Target, a ferritin-like diiron domain-containing protein from Spiroplasma: MDKLILSNLQDYINEHIKMQFKCFNLSKKCDEMGYPGFTHFFQVQAQDEFLHQRRIMNYLLDKGENYEISLIEVDKPQLNTIEDILKEYIKCRSHFAKITDEFTNNAKEKADFTTVKFYEWFAIDFFEEISETNDLLDWIKMSNGNHYAIDKKVSTRENPDTLAVVDPFAPHKD

Starting binder, a nanobody (VHH) of 114 residues: QVQLVESGGGLVQAGGSLRLSCAASGSTEFIPAMGWYRQAPGKQRELVAAIIGTYYTYYADSVKGRFTLSRDNAKNTVYLQMNSLKPEDTAVYYCNVFDDGNYWGQGTQVTVSS

Modelled complex:
Amino acid sequence: MDKLILSNLQDYINEHIKMQFKCFNLSKKCDEMGYPGFTHFFQVQAQDEFLHQRRIMNYLLDKGENYEISLIEVDKPQLNTIEDILKEYIKCRSHFAKITDEFTNNAKEKADFTTVKFYEWFAIDFFEEISETNDLLDWIKMSNGNHYAIDKKVSTRENPDTLAVVDPFAPHKD
Amino acid sequence: QVQLVESGGGLVQAGGSLRLSCAASGSTEFIPAMGWYRQAPGKQRELVAAIIGTYYTYYADSVKGRFTLSRDNAKNTVYLQMNSLKPEDTAVYYCNVFDDGNYWGQGTQVTVSS
Repeated sequence: MDKLILSNLQDYINEHIKMQFKCFNLSKKCDEMGYPGFTHFFQVQAQDEFLHQRRIMNYLLDKGENYEISLIEVDKPQLNTIEDILKEYIKCRSHFAKITDEFTNNAKEKADFTTVKFYEWFAIDFFEEISETNDLLDWIKMSNGNHYAIDKKVSTRENPDTLAVVDPFAPHKD
Repeated sequence: QVQLVESGGGLVQAGGSLRLSCAASGSTEFIPAMGWYRQAPGKQRELVAAIIGTYYTYYADSVKGRFTLSRDNAKNTVYLQMNSLKPEDTAVYYCNVFDDGNYWGQGTQVTVSS
């Protein structure tokens, strides 16, 4: 594997670890504000990020490559409302879209088409996650401060299936 | 704040073609995702085609091989070329952009007569 492509995938693992810890911090903020449903939602999203890490790790191991976990630093912005929390989460997901695009283009430039195909799963996942989060933000705005119904809706979010990531090319489940 | 300007809708006979355009303004950065949804009367809005960054283009099964999505990143503009149009393609077509939020155009009517 080309050195740049390997470095991009190692960075990608570390970005997903950072996102996992970000989700735990957002969950704690939701609990402080009295939103048990959103507290659960971000805990589920943190589990998703852990599974993303495993998918990338399994890809590198299948290629006979190594990975290292770096020092992880998670910023702590001032967040005062559930709307602030959802906007912060969207910023983080937009960052993933930008780095996934950059890393995919680097793989194309090096003619590493297997890695280009590997990133496709994350592109589809990103699109679905962004769309969902924007819907939640719009519903919060339309609620006129009655966030209870939206909080209850997200309280039923299912935990991800951990077996689904053993194959780095497994498709999205319906 | 991102503002969307849609154009290119109209009335066309079955087998005809239309090209939709959506220009995004008010963003100073690369827009991570752009695409098109449609809503027929009495139906839920459905994803038609989307481009994520420069590396992934999605098409709904009902439009694969007939519709082509393209993007001009310098102008933050997305185009939907619709060929071999069918009456079931009749809908309001909405441009969708994701950047620091989820943004929708006002919609453009596409009507395909039999």

The site was a helical surface running from I90 to K108 and from E120 to N134 of the target. Target F127 lay against nanobody A33, L47, A50 and I52. On one side, T54 in CDR2 hydrogen-bonded to target D101 and N105, with its neighbors Y55 and Y56 resting on the helices. On the other, CDR3 reached target I130 and N134. Nanobody numbering is sequential along the chain. All the structures and binding effects here came from computation, not experiment.

The first step was Y58K, replacing a CDR2 tyrosine that had no lasting contact with the target. It ranked better and was kept. The lysine lay against target F127 and formed a salt bridge with D174, the target's C-terminal residue. A long, positively charged side chain probably suited this spot because it could reach a carboxylate that the tyrosine had left unused.

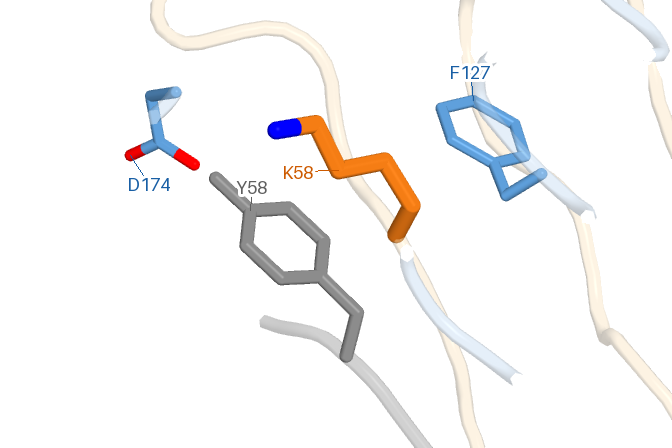
Y58K beside target F127 and D174, with the old side chain gray, the new one orange and target residues blue. Only one of the repeated predictions is pictured each time, with dashes for its possible hydrogen bonds; the discussion ignores those that don't recur across predictions.

Next came Y55D, at a CDR2 tyrosine that rested on target D101, T104 and K108. The predicted loss was large, and the tyrosine stayed. The variant could not be placed on the target with confidence, so there were no new contacts to read. Losing the ring's broad surface was a likely cause, and a negative charge near target D101 may have added to it.

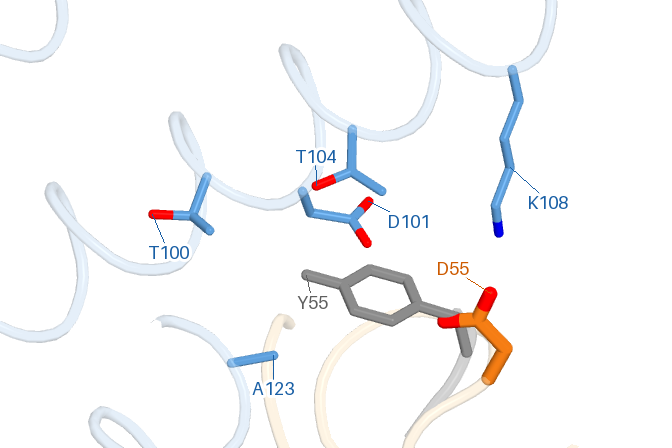
Y55D laid onto the earlier design's pose, with target D101, T104 and K108.

E29F changed a CDR1 glutamate that made no consistent contact with the target. This variant was a poorer predicted binder and was dropped. The phenylalanine found no partner either, while nanobody Y55 lost its packing against target D101. The effect may have been indirect, but the contacts did not really explain it.

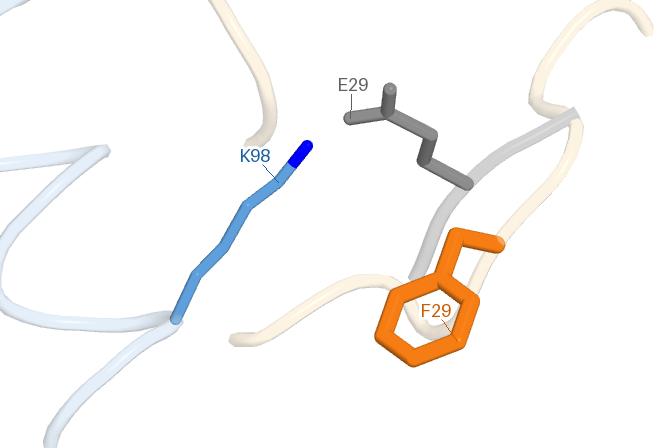
E29F shown with target K98.

The following step combined I52S and Y55N in CDR2. The isoleucine had been nestled against target A123, F126 and F127, and the tyrosine against D101, T104 and K108. Together the mutations ranked far worse, and neither was kept. No reliable binding mode emerged. Each traded a bulky side chain for a small polar one, presumably removing buried surface, though their separate costs could not be told apart.

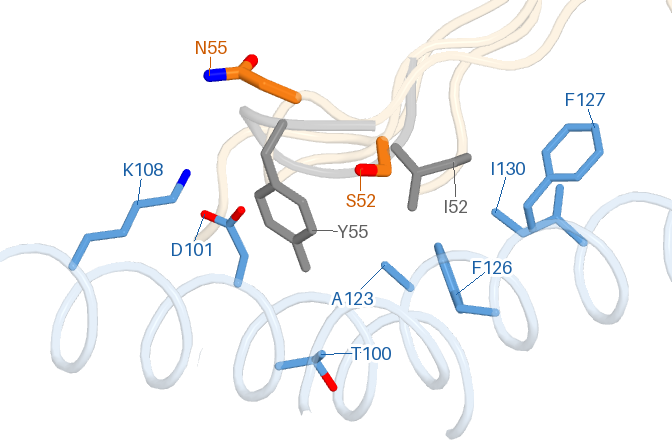
I52S and Y55N superposed on the earlier design's pose, with target D101, K108, A123, F126 and F127.

G53P altered a CDR2 glycine that only grazed target D101. It was expected to hurt badly and was set aside. The model gave no dependable placement for the complex. Glycine allows backbone angles and close approaches that other residues do not, so proline may have distorted or crowded the turn that presented nanobody T54 and Y55.

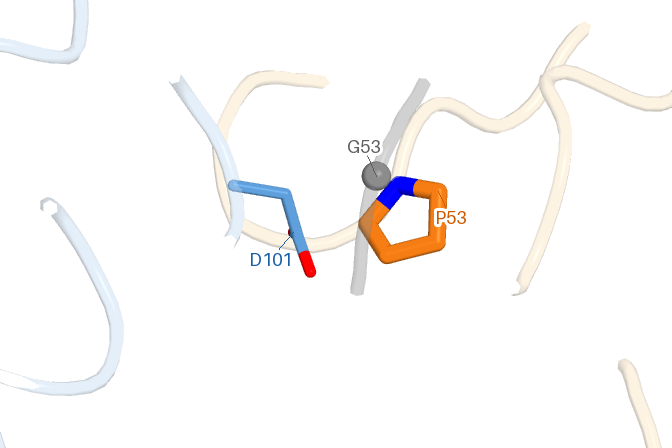
G53P overlaid on the earlier design's pose, next to target D101.

In CDR3, F98I and N102Q were then made together. The phenylalanine had touched target I90, S94, F126 and I130, while the asparagine lay against N134 and hydrogen-bonded to it. The pair gave a predicted gain, and both were carried forward. The nanobody shifted on the target, with I98 now against F127, I130 and S131, and Q102 still against N134. Nanobody Y56 picked up target Y119, and K58 came away from F127. The more compact hydrophobic side chain may have let the loop settle differently, but the gain belonged to the pair.

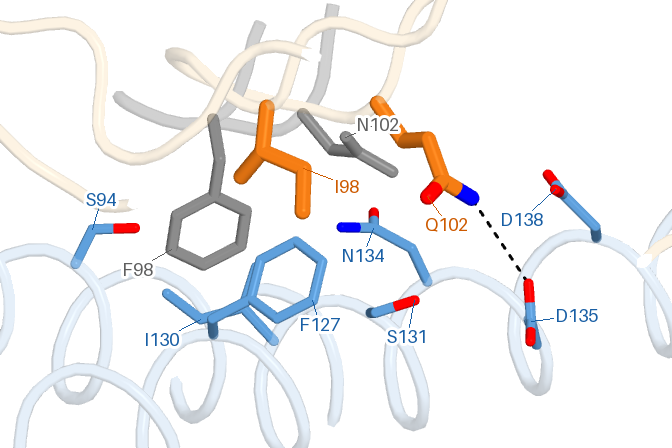
F98I and N102Q with target S94, F127, I130, S131, N134 and D135.

Y56V replaced a CDR2 tyrosine that by then packed against target T104, Y119, E120 and A123 and hydrogen-bonded to the backbone of V116 and E120. The design ranked far worse, so Y56 remained. Its position on the target could not be predicted with any assurance. Valine is short and has no hydroxyl, and it probably could neither span that surface nor replace the hydrogen bonds.

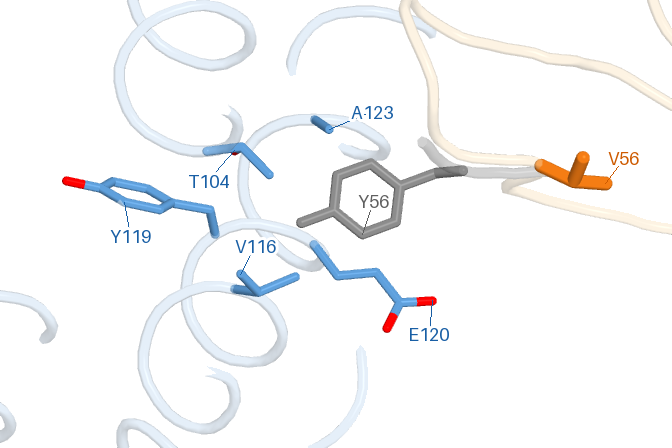
Y56V set onto the earlier design's pose, among target T104, V116, Y119, E120 and A123.

D100G removed a CDR3 aspartate that had no stable partner on the target. The result was a better predicted binder, which became the best design so far. The glycine just brushed target I90 and N134, too little to account for the gain. Possibly the loop benefited from more backbone freedom, or from shedding a negative charge near a helix with several acidic residues.

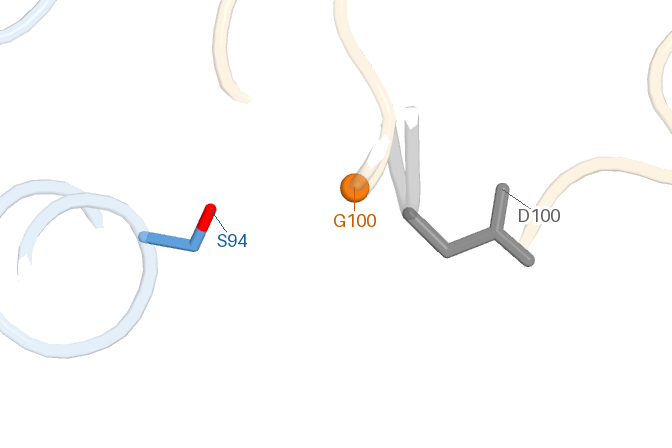
D100G shown with target S94.

With P32N the run returned to CDR1, where the proline sat against target A97. This mutation was expected to help and was retained. The asparagine kept the contact with A97, and over in CDR3, G100 gained a backbone hydrogen bond to target N134. Releasing the proline's constraint may have let the neighboring loops adjust, since the new side chain found no additional partner itself.

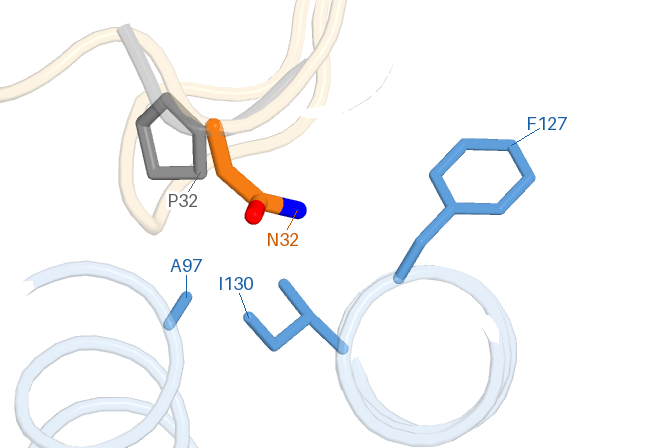
P32N with target A97, F127 and I130.

G53L and G100S then replaced glycines in two loops. G53 had made glancing contact with target D101, and G100 held the backbone hydrogen bond to N134. A large predicted loss followed, and both glycines stayed. The leucine pressed against target T100, D101 and A123, and the serine preserved the bond to N134. However, nanobody T54 lost its hydrogen bonds to D101, and Q102 lost its backbone bond to N134. A leucine wedging CDR2 out of position would fit the earlier proline result, although the serine could have contributed.

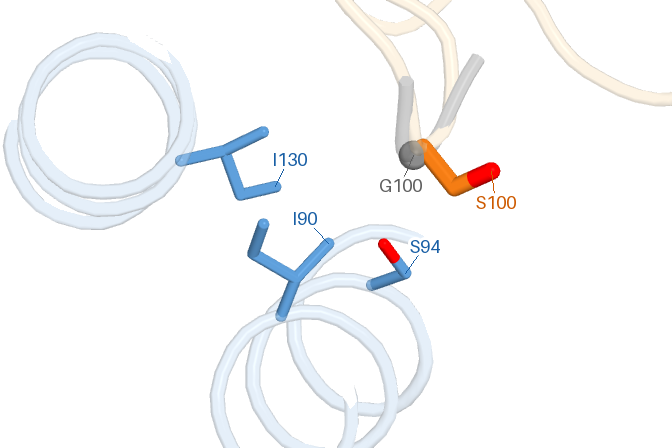
G100S, made together with G53L, near target I90, S94 and I130.

Another step paired Y56D with G100S. In the best design so far, Y56 rested on target E120, and G100 bonded through its backbone to N134. This combination ranked far worse and was discarded. The aspartate made no lasting contact, and the serine only skimmed target I90, S94, I130 and N134, without the hydrogen bond. CDR2 also changed partners: T54 lost a hydrogen bond to target D101 and bonded to K108, while Y55 left N105 and bonded to T104. A short acid beside target E120 was plausibly a poor match, but neither mutation was tested alone.

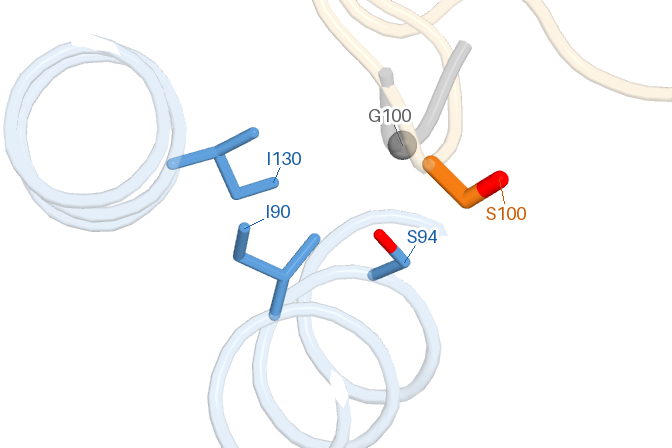
G100S, made together with Y56D, near target I90, S94 and I130.

A50W put a tryptophan in place of a CDR2 alanine that lay against target F127. The variant was a much poorer predicted binder, and the alanine was kept. Tryptophan still touched F127 but reached nothing new, and nanobody Q102 lost a hydrogen bond to target S131. There was probably little spare room around F127, so the large ring may have nudged the partners out of register.

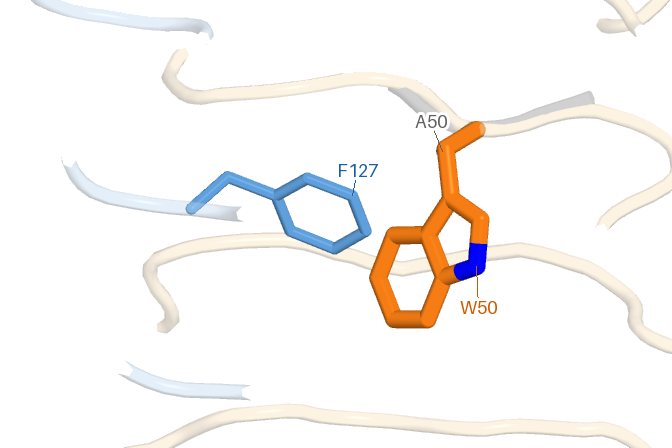
A50W against target F127.

Q102S shortened a CDR3 glutamine that now hydrogen-bonded to target S131 and D135, packed against S131 and N134, and bonded through its backbone to N134. The ranking was essentially unchanged, and the glutamine stayed. Serine kept the packing and backbone bond with N134 but gave up S131 and D135. Those polar contacts apparently added little, perhaps because water could satisfy the same groups.

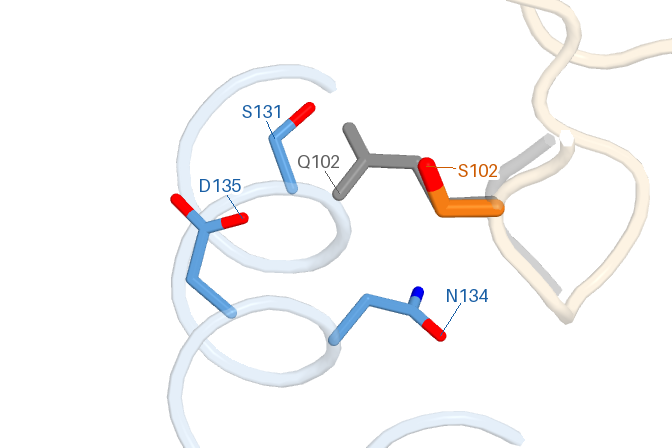
Q102S with target S131, N134 and D135.

Y55K and G100A came next, as a pair. The tyrosine had lain along target T104, N105 and K108, hydrogen-bonding to N105, and the glycine had its backbone bond to N134. They were expected to hurt severely and were not taken forward. The prediction did not settle on a trustworthy complex. As with the other replacements at position 55, losing the ring was a plausible cause, here with a positive charge brought near target K108. The alanine's share was unknown.

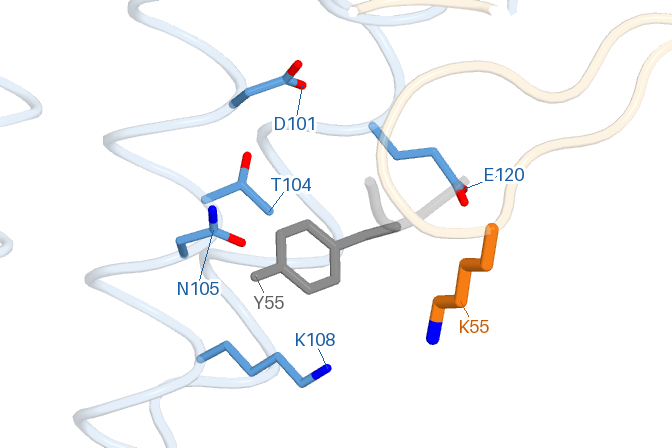
Y55K, made together with G100A, shown with target D101, T104, N105, K108 and E120.

Y56Q exchanged the tyrosine resting on target E120 for a glutamine. It ranked worse, leaving Y56 in place. The glutamine packed against target E120 and A123, and nanobody K58 gained contact with I124, so the loss was not evident from the contacts. A long neutral side chain may have been a closer substitute than valine or aspartate while still lacking the ring's flat, rigid surface.

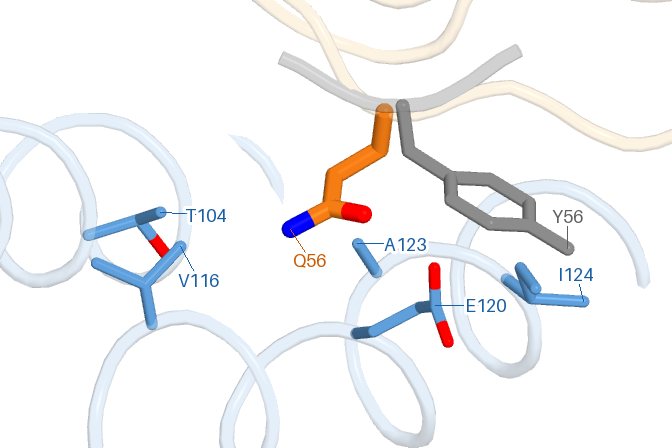
Y56Q among target T104, V116, E120, A123 and I124.

G101S changed a CDR3 glycine that made only marginal contact with target N134. Predicted binding stayed about the same, and the mutation was not adopted. The serine touched N134 just as lightly, while contact with target I130 passed from nanobody I98 to N32. This position seemed to have room for a small side chain without any use for it.

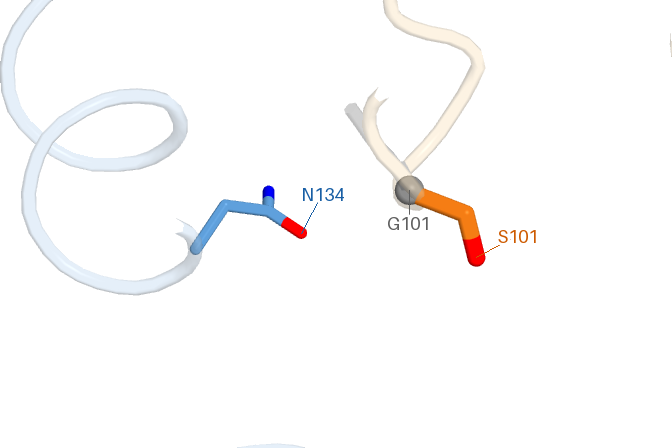
G101S beside target N134.

The best design overall carried P32N, Y58K, F98I, D100G and N102Q. It ranked far better than the start, and its interface was predicted with confidence. In that model, nanobody K58 formed salt bridges with both E128 and D174 of the target.

Final sequence: QVQLVESGGGLVQAGGSLRLSCAASGSTEFINAMGWYRQAPGKQRELVAAIIGTYYTKYADSVKGRFTLSRDNAKNTVYLQMNSLKPEDTAVYYCNVIDGGQYWGQGTQVTVSS

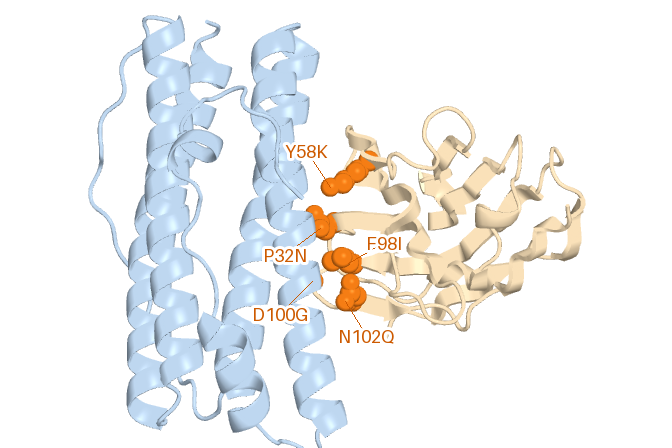
The whole final complex, with the target pale blue, the nanobody pale orange and the side chains that differ from the start as orange spheres.

For this target, the predictions favored a close hydrophobic fit around F127, supplied by nanobody A33, L47, A50, I52 and I98, with position 50 kept small. CDR2 carried much of the rest: glycine at 53, T54 bonding to target D101, a tyrosine at 55 along target T104, N105 and K108, and another at 56 against target E120. Lysine was favored at 58, within reach of target E128 and D174, and asparagine over proline at 32. CDR3 did best with glycine at 100 and its backbone bonded to target N134, while positions 101 and 102 each tolerated serine. The changes to avoid, by these predictions, were bulk at 50, proline at 53 and phenylalanine at 29. Every variant that replaced G53, Y55 or Y56 ranked worse, as did those with serine or alanine at 100, although the latter always carried a CDR2 mutation as well.